# Tuning a nanobody against a CENP-V/GFA domain protein

The nanobody covers a mixed surface on its target, a CENP-V/GFA domain-containing protein from Gammaproteobacteria: a short helix with aromatic and charged side chains, nearby strand and loop residues, and the end of the chain shown. Every structure and verdict here reflects how a computational model sees the interface, and none comes from an experiment.

Target sequence: MANTASCLCGKITFFVQEFMSAVAHCHCTMCRKFHGAAFSTFAEVSLNHITFTRGEALLQSYVADNNSVRKFCKCCGSSLIFESAFNRSDNTIEVALAAFDHIETIKPNAHIYVANKAPWFEITDNIPQFKHFRV

Starting nanobody: QVQLQESGGGLVQPGGSLRLSCAASGFTFSKRSMYWVRQAPEKGLEWVSTINPKGDETYYKESVKGRFTVSRDNAKNTLYLQMNSLKPEDAAQYYCATRSLTKEDGGKLYRGQGTQVTVSS

A model of the two together, with the target as the first chain:
């Protein structure tokens, strides 16, 4: 059964056949500001394992100074896709874990950029923490 | 096991140039994307540049675009960074790096010991 996902309004849908092993909570200031949250949670996916089934043209991009690209539904604002320079060169992208309705087999395995962790949030799990990149 | 050795750092005046090299072994270099990252005192690791396995797609941090050029020689398992018009803010320890995409490594970034670039008048 493929892992199916959608934006909040349902106009963008996609599925992922298989996730790669990198699944991270990112505490960097860009992720906190972009998502209005203590961290973002994204999973890396090979480009040949993701298929948009509806509304791909509704994705809008924001390009940051470090060439990261965050793509969201222009209709409802749901953040769905993240692409870094690492991703592009490896033919991968990252997909928002929260966009999937049923995703019980994939669990985050890192907290990255904890040097920028929100002061009002406390990490209480045992997942490895990295000040910046996963190393 | 991944082994990376950076060289070519040194002291240069503002506006000067340096060419960094990185010798790679312990993996199939021609099949891996390669990266340059740097770390200045009191700062975290900062991505600088990326080059794909074939070497025909390159990416740069905005502040170094037009000044830095990444390249690779897959026959020699060597990665390069040509740094021109150097500024004091470019002073840092520079590392070449690659990612393991295996399940065990979870996208972990591997780097060498680095080479120091100092820019001073």
């Amino acid at each position: 059964m493929a892992n199916t996902a959608s934006c909040l309004c349902g106009k963008i849908t996609f599925f992922v056949q298989e996730f790669m092993s990198a699944v991270a909570h990112c505490h960097c200031t860009m992720c906190r500001k972009f998502h209005g949250a203590a961290f973002s949670t994204f999973a890396e996916v090979s480009l040949n394992h993701i298929t948009f089934t509806r509304g791909e043209a509704l994705l809008q991009s924001y390009v940051a100074d470090n060439n990261s690209v965050r793509k969201f539904c222009k209709c409802c604002g749901s953040s769905l896709i993240f692409e870094s320079a690492f991703n592009r060169s490896d033919n991968t992208i990252e997909v928002a874990l929260a966009a999937f309705d049923h995703i019980e087999t994939i669990k985050p395995n890192a907290h990255i950029y904890v040097a920028n962790k929100a002061p009002w949030f406390e990490i209480t799990d045992n997942i490895p923490q990295f000040k910046h990149f996963r190393v | 096991q991944v082994q990376l050795q950076e060289s070519g750092g040194g002291l240069v005046q503002p506006g000067g140039s340096l060419r960094l090299s990185c010798a790679a072994s312990g993996f199939t270099f021609s099949k891996r994307s390669m990266y340059w990252v740097r770390q200045a005192p009191e700062k975290g690791l900062e991505w600088v540049s990326t080059i794909n396995p074939k070497g025909d797609e390159t990416y740069y941090k905005e502040s170094v675009k037009g000044r830095f050029t990444v390249s690779r020689d897959n026959a020699k398992n060597t990665l390069y960074l040509q740094m021109n018009s150097l500024k004091p803010e470019d002073a840092a320890q520079y590392y070449c790096a690659t990612r393991s995409l295996t399940k065990e490594d979870g996208g972990k970034l591997y780097r060498g010991q680095g080479t120091q670039v100092t820019v001073s008048s």

Each variant is built from, and compared with, the best design so far, called the parent sequence. All swaps are in the binder.

## 1. p.Lys103Ser + p.Lys108Arg + p.Leu109Ile

These CDR3 swaps are predicted to leave binding about the same. Ser103 trades packing against target Ser21 for a backbone hydrogen bond, and Arg108 keeps target Val135 but loses Arg134. Ile109, like leucine, rests against target Phe86 and Phe133 and pairs backbones with Arg134, suggesting that either branched hydrophobic side chain fits. The parent sequence stays.

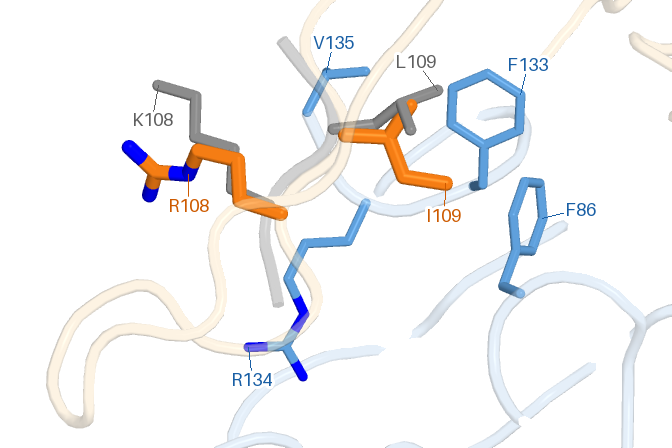
p.Leu109Ile and p.Lys108Arg, with old side chains in gray, new ones in orange, and target Phe86, Phe133, Arg134 and Val135 in blue. These views use one predicted model apiece and draw its polar contacts as dashes; the text follows the consensus of the predictions, so the two can differ.

## 2. p.Ser33Gly + p.Thr50Ser + p.Gly107Asn

This variant is predicted to bind better and becomes the parent sequence. Where Gly107 only grazes the surface, Asn107 lies against target Ala22 and hydrogen-bonds to Glu44, a natural pairing of amide and carboxylate. Ser50 in CDR2 settles against target Ala85, while Gly33 in CDR1 gives up serine's hydrogen bonds to target Ser89 and Asp90. The gains apparently outweigh the losses, though no single swap can take the credit.

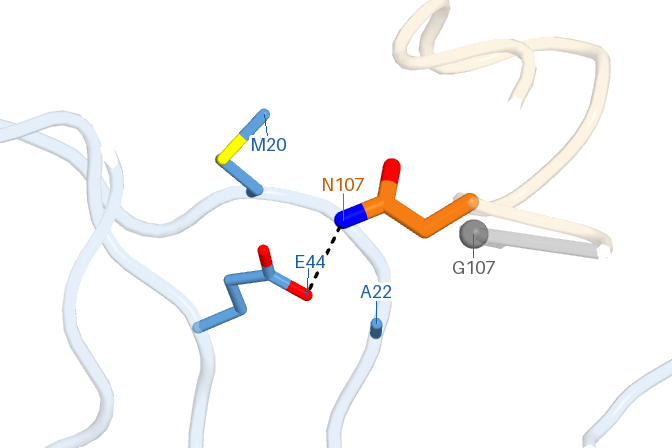
p.Gly107Asn beside target Met20, Ala22 and Glu44.

## 3. p.Tyr35Arg + p.Tyr59Asn + p.Arg99Lys

The combination is predicted to destabilize the complex severely and is dropped. Arg99 in CDR3 forms salt bridges with target Glu44 and Asp90, whereas lysine bridges only to Glu44. Arg35 gains a bridge to target Asp90, and Asn59 touches target Ala85 instead of Arg88. The pose shifts, costing framework Leu45 its contact with target Phe133, and Trp47 those with target Asn66 and Asn67. New charge pairs seem unable to compensate.

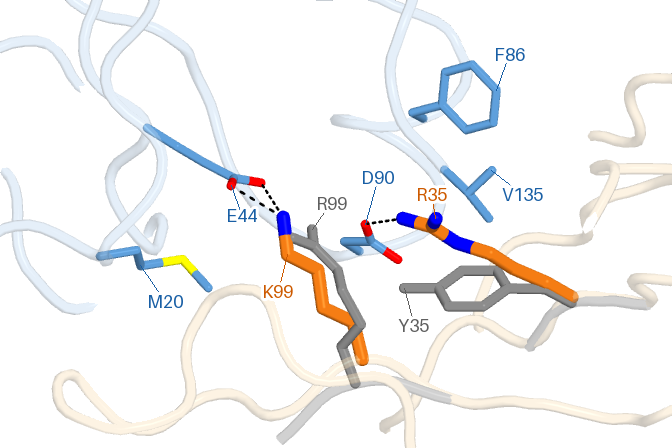
p.Arg99Lys and p.Tyr35Arg near target Glu44, Phe86 and Asp90, with the old binder laid onto the new pose.

## 4. p.Gly33Lys + p.Tyr59Glu + p.Gly106Gln

With these swaps the nanobody is predicted to bind far worse, so none is kept. No reliable pose emerges to show new contacts. In the parent sequence, Gly33 lies near target Ser89 and Asp90, Tyr59 leans on target Arg88, and the Gly106 backbone bonds to target Arg134. Crowding at the glycines and loss of the ring are both plausible causes.

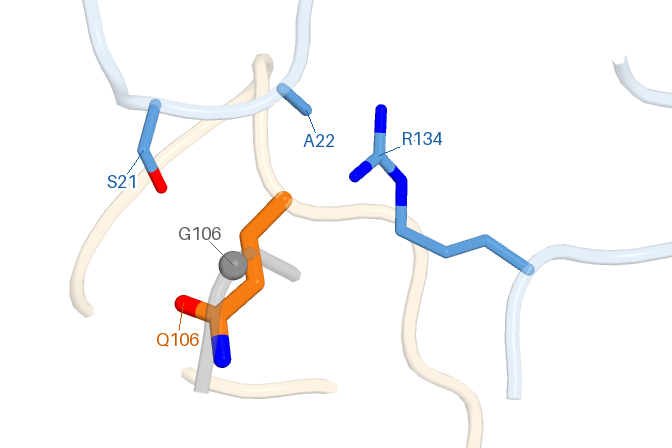
p.Gly106Gln overlaid on the earlier pose, near target Ser21, Ala22 and Arg134.

## 5. p.Gly106Ala

This lone swap is predicted to boost binding and is carried forward. Ala106 keeps the backbone hydrogen bond to target Arg134 and now nestles against both that residue and Ser21. The added methyl group probably fills a small gap. Elsewhere, binder Asn52 gains contact with target Ser89.

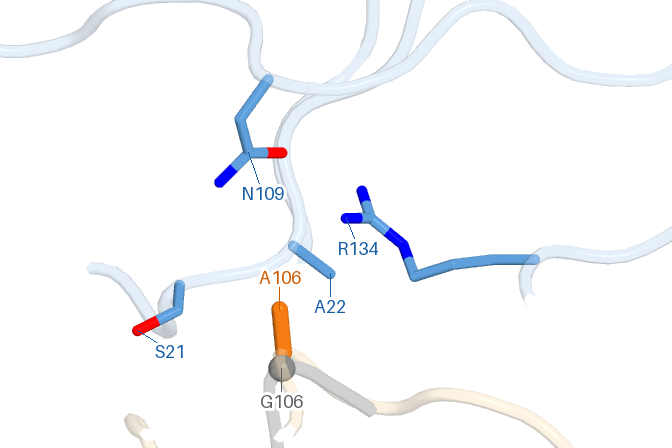
p.Gly106Ala among target Ser21, Ala22, Asn109 and Arg134.

## 6. p.Tyr59Ala

Alanine here is predicted to diminish binding sharply, and tyrosine stays. Tyr59 lies against target Arg88 and Ser89 on the helix, and without it the nanobody cannot be placed with confidence. Nothing else changes, so this side chain matters, probably because its broad ring covers surface that a methyl cannot reach.

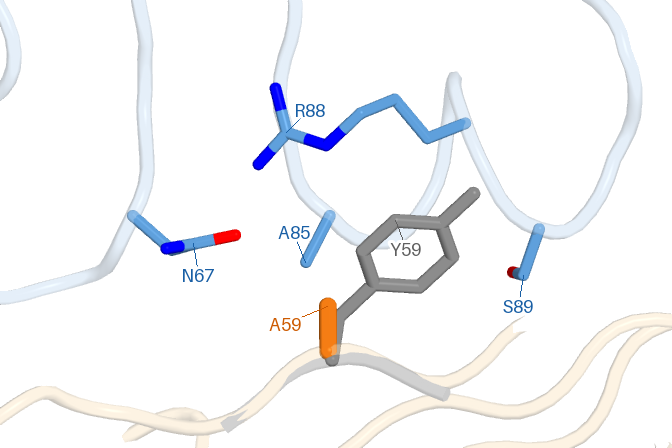
p.Tyr59Ala overlaid on the earlier pose, facing target Ala85, Arg88 and Ser89.

## 7. p.Tyr35Lys + p.Tyr59Met + p.Leu109Thr

This variant is predicted to bind much worse and is set aside. Tyr35 touches target Phe86 and hydrogen-bonds to Asp90, while Leu109 sits against target Phe86 and Phe133. Neither Lys35 nor Thr109 holds a lasting contact. The pose moves, and Met59 meets target Ala85 and Phe86 instead of Arg88 and Ser89. Poorer hydrophobic cover of the phenylalanines may contribute.

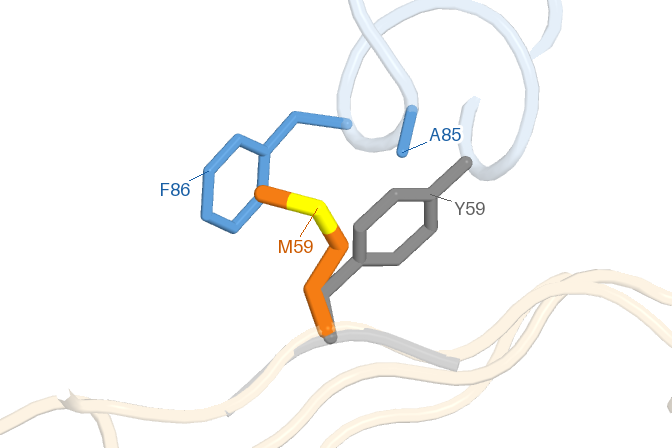
p.Tyr59Met by target Ala85 and Phe86, with the old binder laid onto the new pose.

## 8. p.Tyr35Asp + p.Tyr59His + p.Leu109Ile

Together these are predicted to destabilize the complex greatly, leaving the parent sequence unchanged. The binding geometry is uncertain. Ile109 is tolerated in variant 1, so suspicion falls on the others: Asp35 would put a negative charge near target Asp90, and His59 offers the helix a smaller ring.

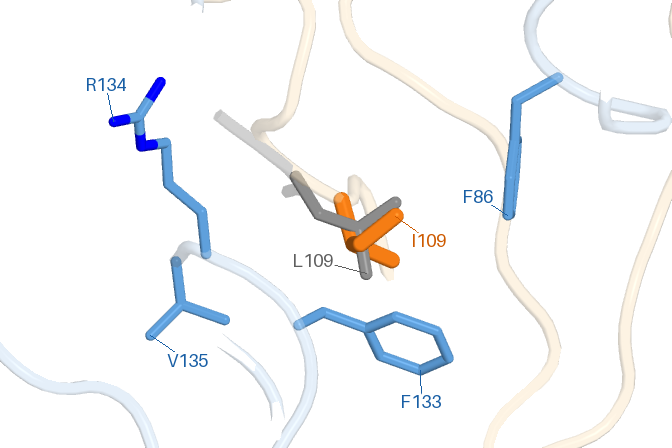
p.Leu109Ile with target Phe86, Phe133, Arg134 and Val135.

## 9. p.Ala106Ser + p.Asn107Ala + p.Leu109Ala

These swaps are predicted to diminish binding heavily and are discarded. There is no trustworthy pose, but Ala107 cannot make asparagine's side-chain bond to target Glu44, and Ala109 has little bulk to offer target Phe86 and Phe133. Ser106 also adds a hydroxyl where a methyl meets target Ser21 and Arg134.

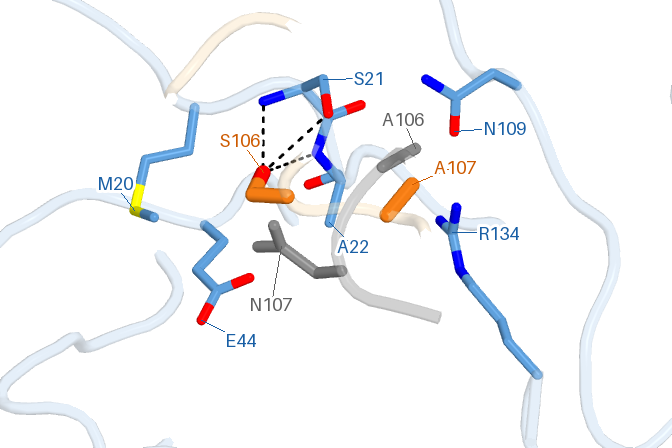
p.Ala106Ser and p.Asn107Ala near target Ser21, Ala22, Glu44 and Arg134.

## 10. p.Gly33Lys + p.Lys103Ser + p.Ala106Ser

The resulting nanobody is predicted to bind far worse and is not kept. In the parent sequence, these positions make backbone hydrogen bonds to target Asp90, Ser21 and Arg134, respectively. The variant has no dependable placement. Ser103 is tolerated in variant 1, while Lys33 also appears in variant 4, making crowding at 33 a reasonable but unproven explanation.

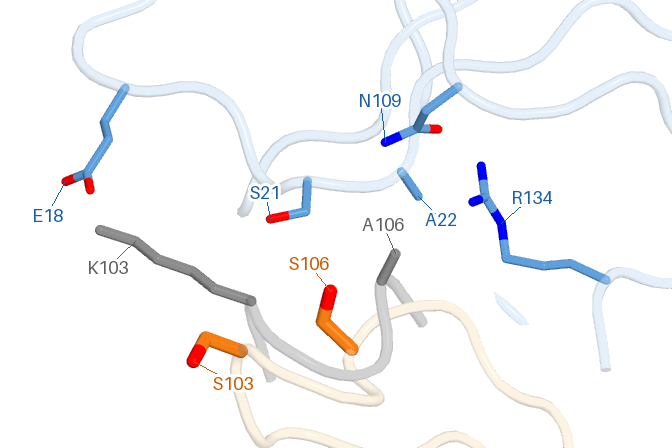
p.Ala106Ser and p.Lys103Ser overlaid on the earlier pose, near target Glu18, Ser21 and Arg134.

## 11. p.Ile51Asn

This CDR2 swap is predicted to stabilize the complex and enters the parent sequence. Both residues only brush target Ser89, so direct contacts do not explain the gain. The effect may be indirect: binder Ser50 leaves target Ala85 to hydrogen-bond with Ser89, which also gains contact with binder Tyr35 and loses it with Asn52.

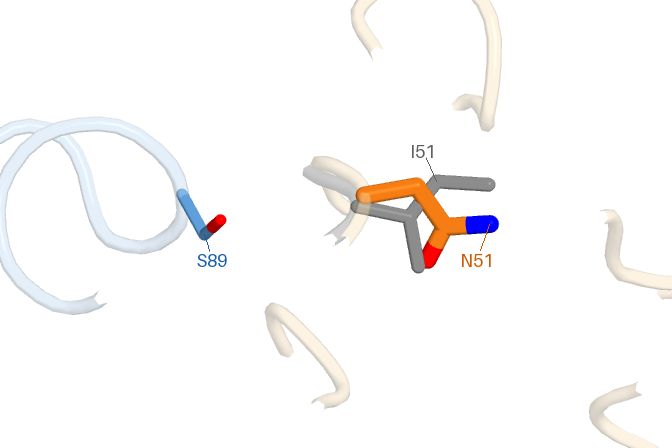
p.Ile51Asn next to target Ser89.

## 12. p.Tyr35Ser + p.Ser50Thr + p.Asn51Ile

The trio is predicted to boost binding and is adopted, returning positions 50 and 51 to their starting residues. Ser35 still touches target Phe86 but gives up Ser89 and Asp90. Thr50 exchanges the hydrogen bond to target Ser89 for packing against Ala85. Binder Tyr59 also reaches Ala85, and binder Asn52 regains Ser89. A smaller residue at 35 may let CDR2 sit better on the helix, though that swap is not tested alone.

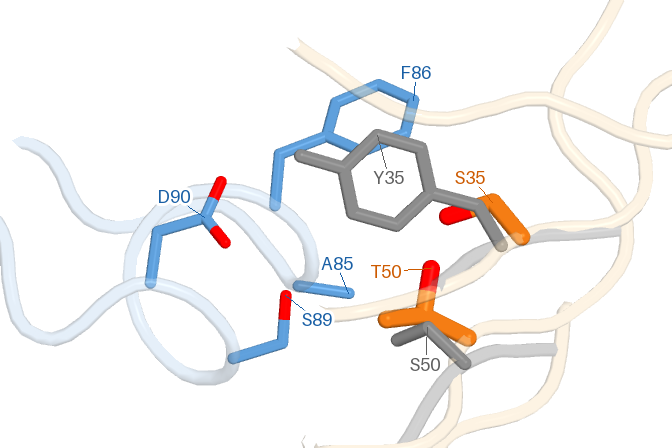
p.Tyr35Ser and p.Ser50Thr against target Ala85, Phe86, Ser89 and Asp90.

## 13. p.Arg99Trp

Tryptophan is predicted to destabilize the complex drastically, so arginine remains. Arg99 spans target Glu44 and Asp90 with its positive guanidinium group while resting on Phe86. A bulky neutral ring cannot supply those salt bridges, which likely explains why no convincing pose is found.

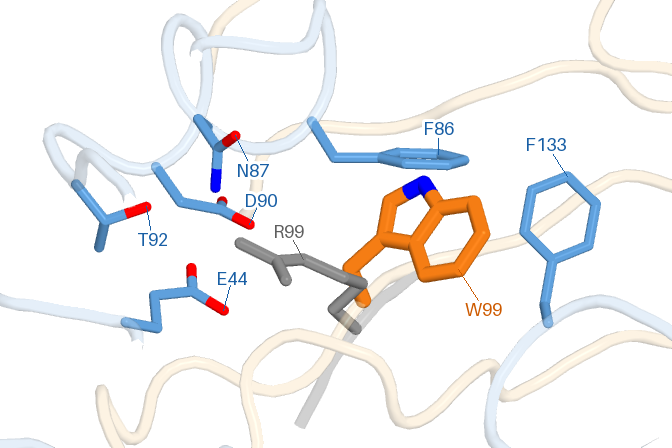
p.Arg99Trp overlaid on the earlier pose, among target Glu44, Phe86 and Asp90.

## 14. p.Arg99Ala + p.Leu101Arg + p.Lys108Ile

This set is predicted to bind much worse and is dropped. Its placement is unresolved. Ala99 removes the bridging charge, and arginine at 101, where leucine touches target Asp90, evidently does not rescue it. Ile108 may also disturb the packing of Lys108 against target Arg134 and Val135.

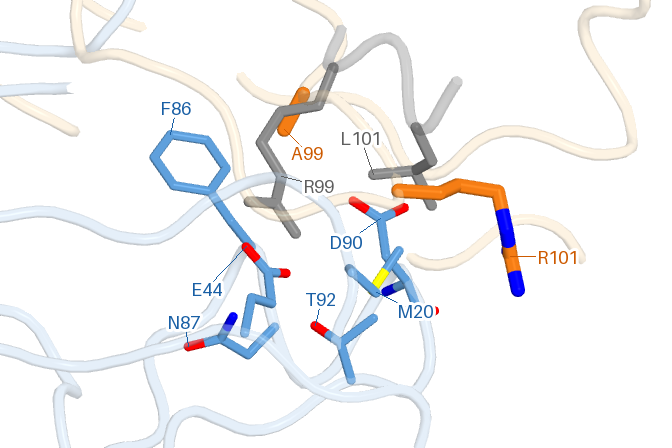
p.Arg99Ala and p.Leu101Arg overlaid on the earlier pose, near target Met20, Glu44 and Asp90.

## 15. p.Arg99Ile + p.Ala106Tyr + p.Lys108Trp

These swaps are predicted to diminish binding steeply, and the parent sequence stands. With no credible pose, the reasons are inferred: Ile99 cannot pair with target Glu44 or Asp90, and large rings at 106 and 108 may crowd target Arg134.

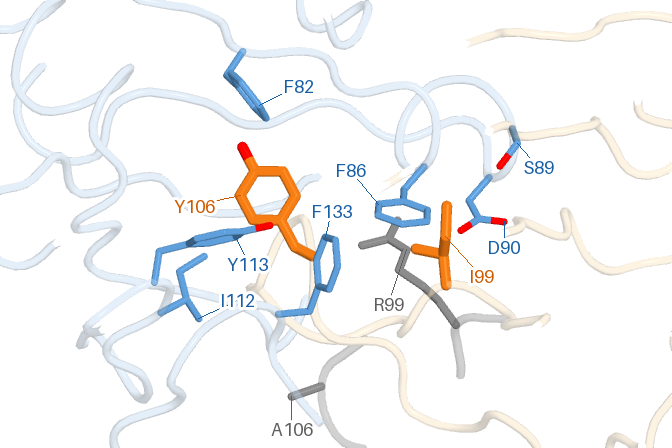
p.Ala106Tyr and p.Arg99Ile overlaid on the earlier pose, with target Phe86, Asp90, Tyr113 and Phe133.

## 16. p.Leu101Lys + p.Asp105Glu + p.Asn107Ser

This variant is predicted to bind worse and is not retained. Despite its complementary charge, Lys101 loses leucine's contact with target Asp90 and finds no stable partner. Ser107 keeps the hydrogen bond to target Glu44 but no longer reaches Ala22, and position 105 stays peripheral. Lost packing is the likeliest cost.

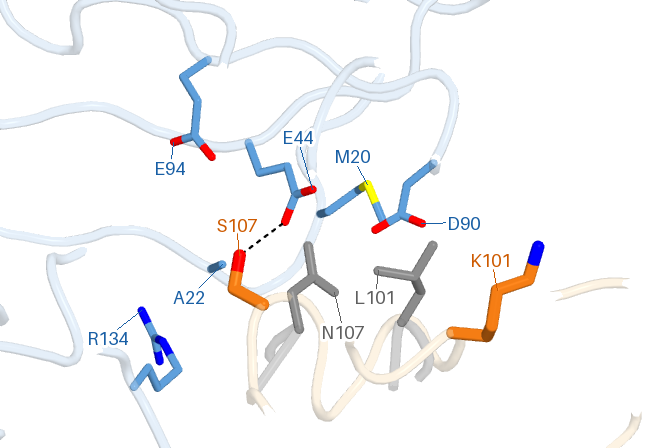
p.Asn107Ser and p.Leu101Lys near target Met20, Ala22, Glu44 and Asp90.

## 17. p.Tyr59Phe + p.Arg99His + p.Lys103Thr

The combination is predicted to destabilize the complex severely and is discarded. No clear binding mode appears. Histidine, shorter than arginine and mostly neutral, is unlikely to bridge target Glu44 and Asp90. Removing the Tyr59 hydroxyl or changing Lys103, whose backbone bonds to target Ser21, could also contribute.

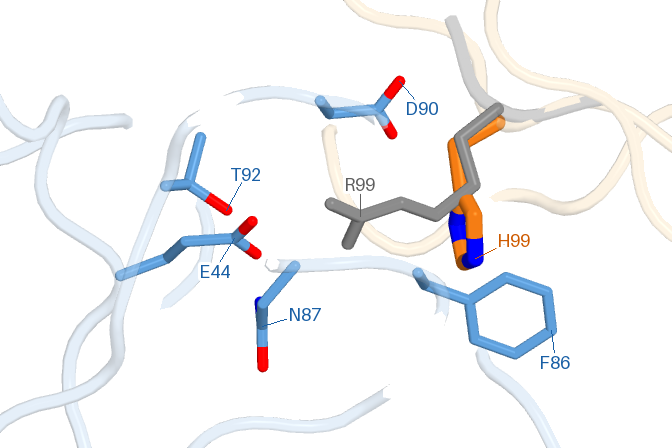
p.Arg99His overlaid on the earlier pose, among target Glu44, Phe86 and Asp90.

## The best design

Variant 12 is the overall best and is predicted to bind far better than the start. Its net changes are p.Ser33Gly + p.Tyr35Ser + p.Gly106Ala + p.Gly107Asn.

Final nanobody: QVQLQESGGGLVQPGGSLRLSCAASGFTFSKRGMSWVRQAPEKGLEWVSTINPKGDETYYKESVKGRFTVSRDNAKNTLYLQMNSLKPEDAAQYYCATRSLTKEDANKLYRGQGTQVTVSS

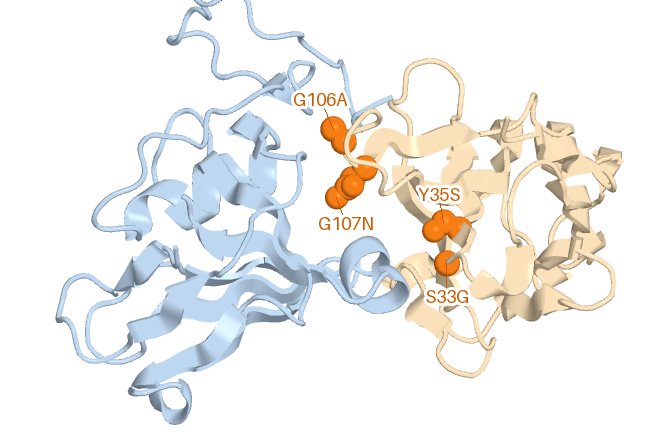
The whole final complex, with the target in pale blue, the binder in pale orange, and side chains that differ from the start as orange spheres.

## What this target wants

The predictions favor arginine at binder position 99, bridging target Glu44 and Asp90, and tyrosine at 59, lying along the target helix. Every variant replacing either fares far worse, including a single swap at each.

Target Phe86 and Phe133 appear to want a branched hydrophobic residue at binder 109, supported by framework Leu45 and Trp47. Near target Ser21 and Ala22, the models favor modest additions to the binder: a methyl at 106 and, on less direct evidence, an asparagine at 107 that both packs and hydrogen-bonds. Binder position 35 need not be aromatic.

The predictions argue against lysine at 33, charges at 35, bulky residues at 106, and small or polar ones at 109, though these warnings all come from combined swaps.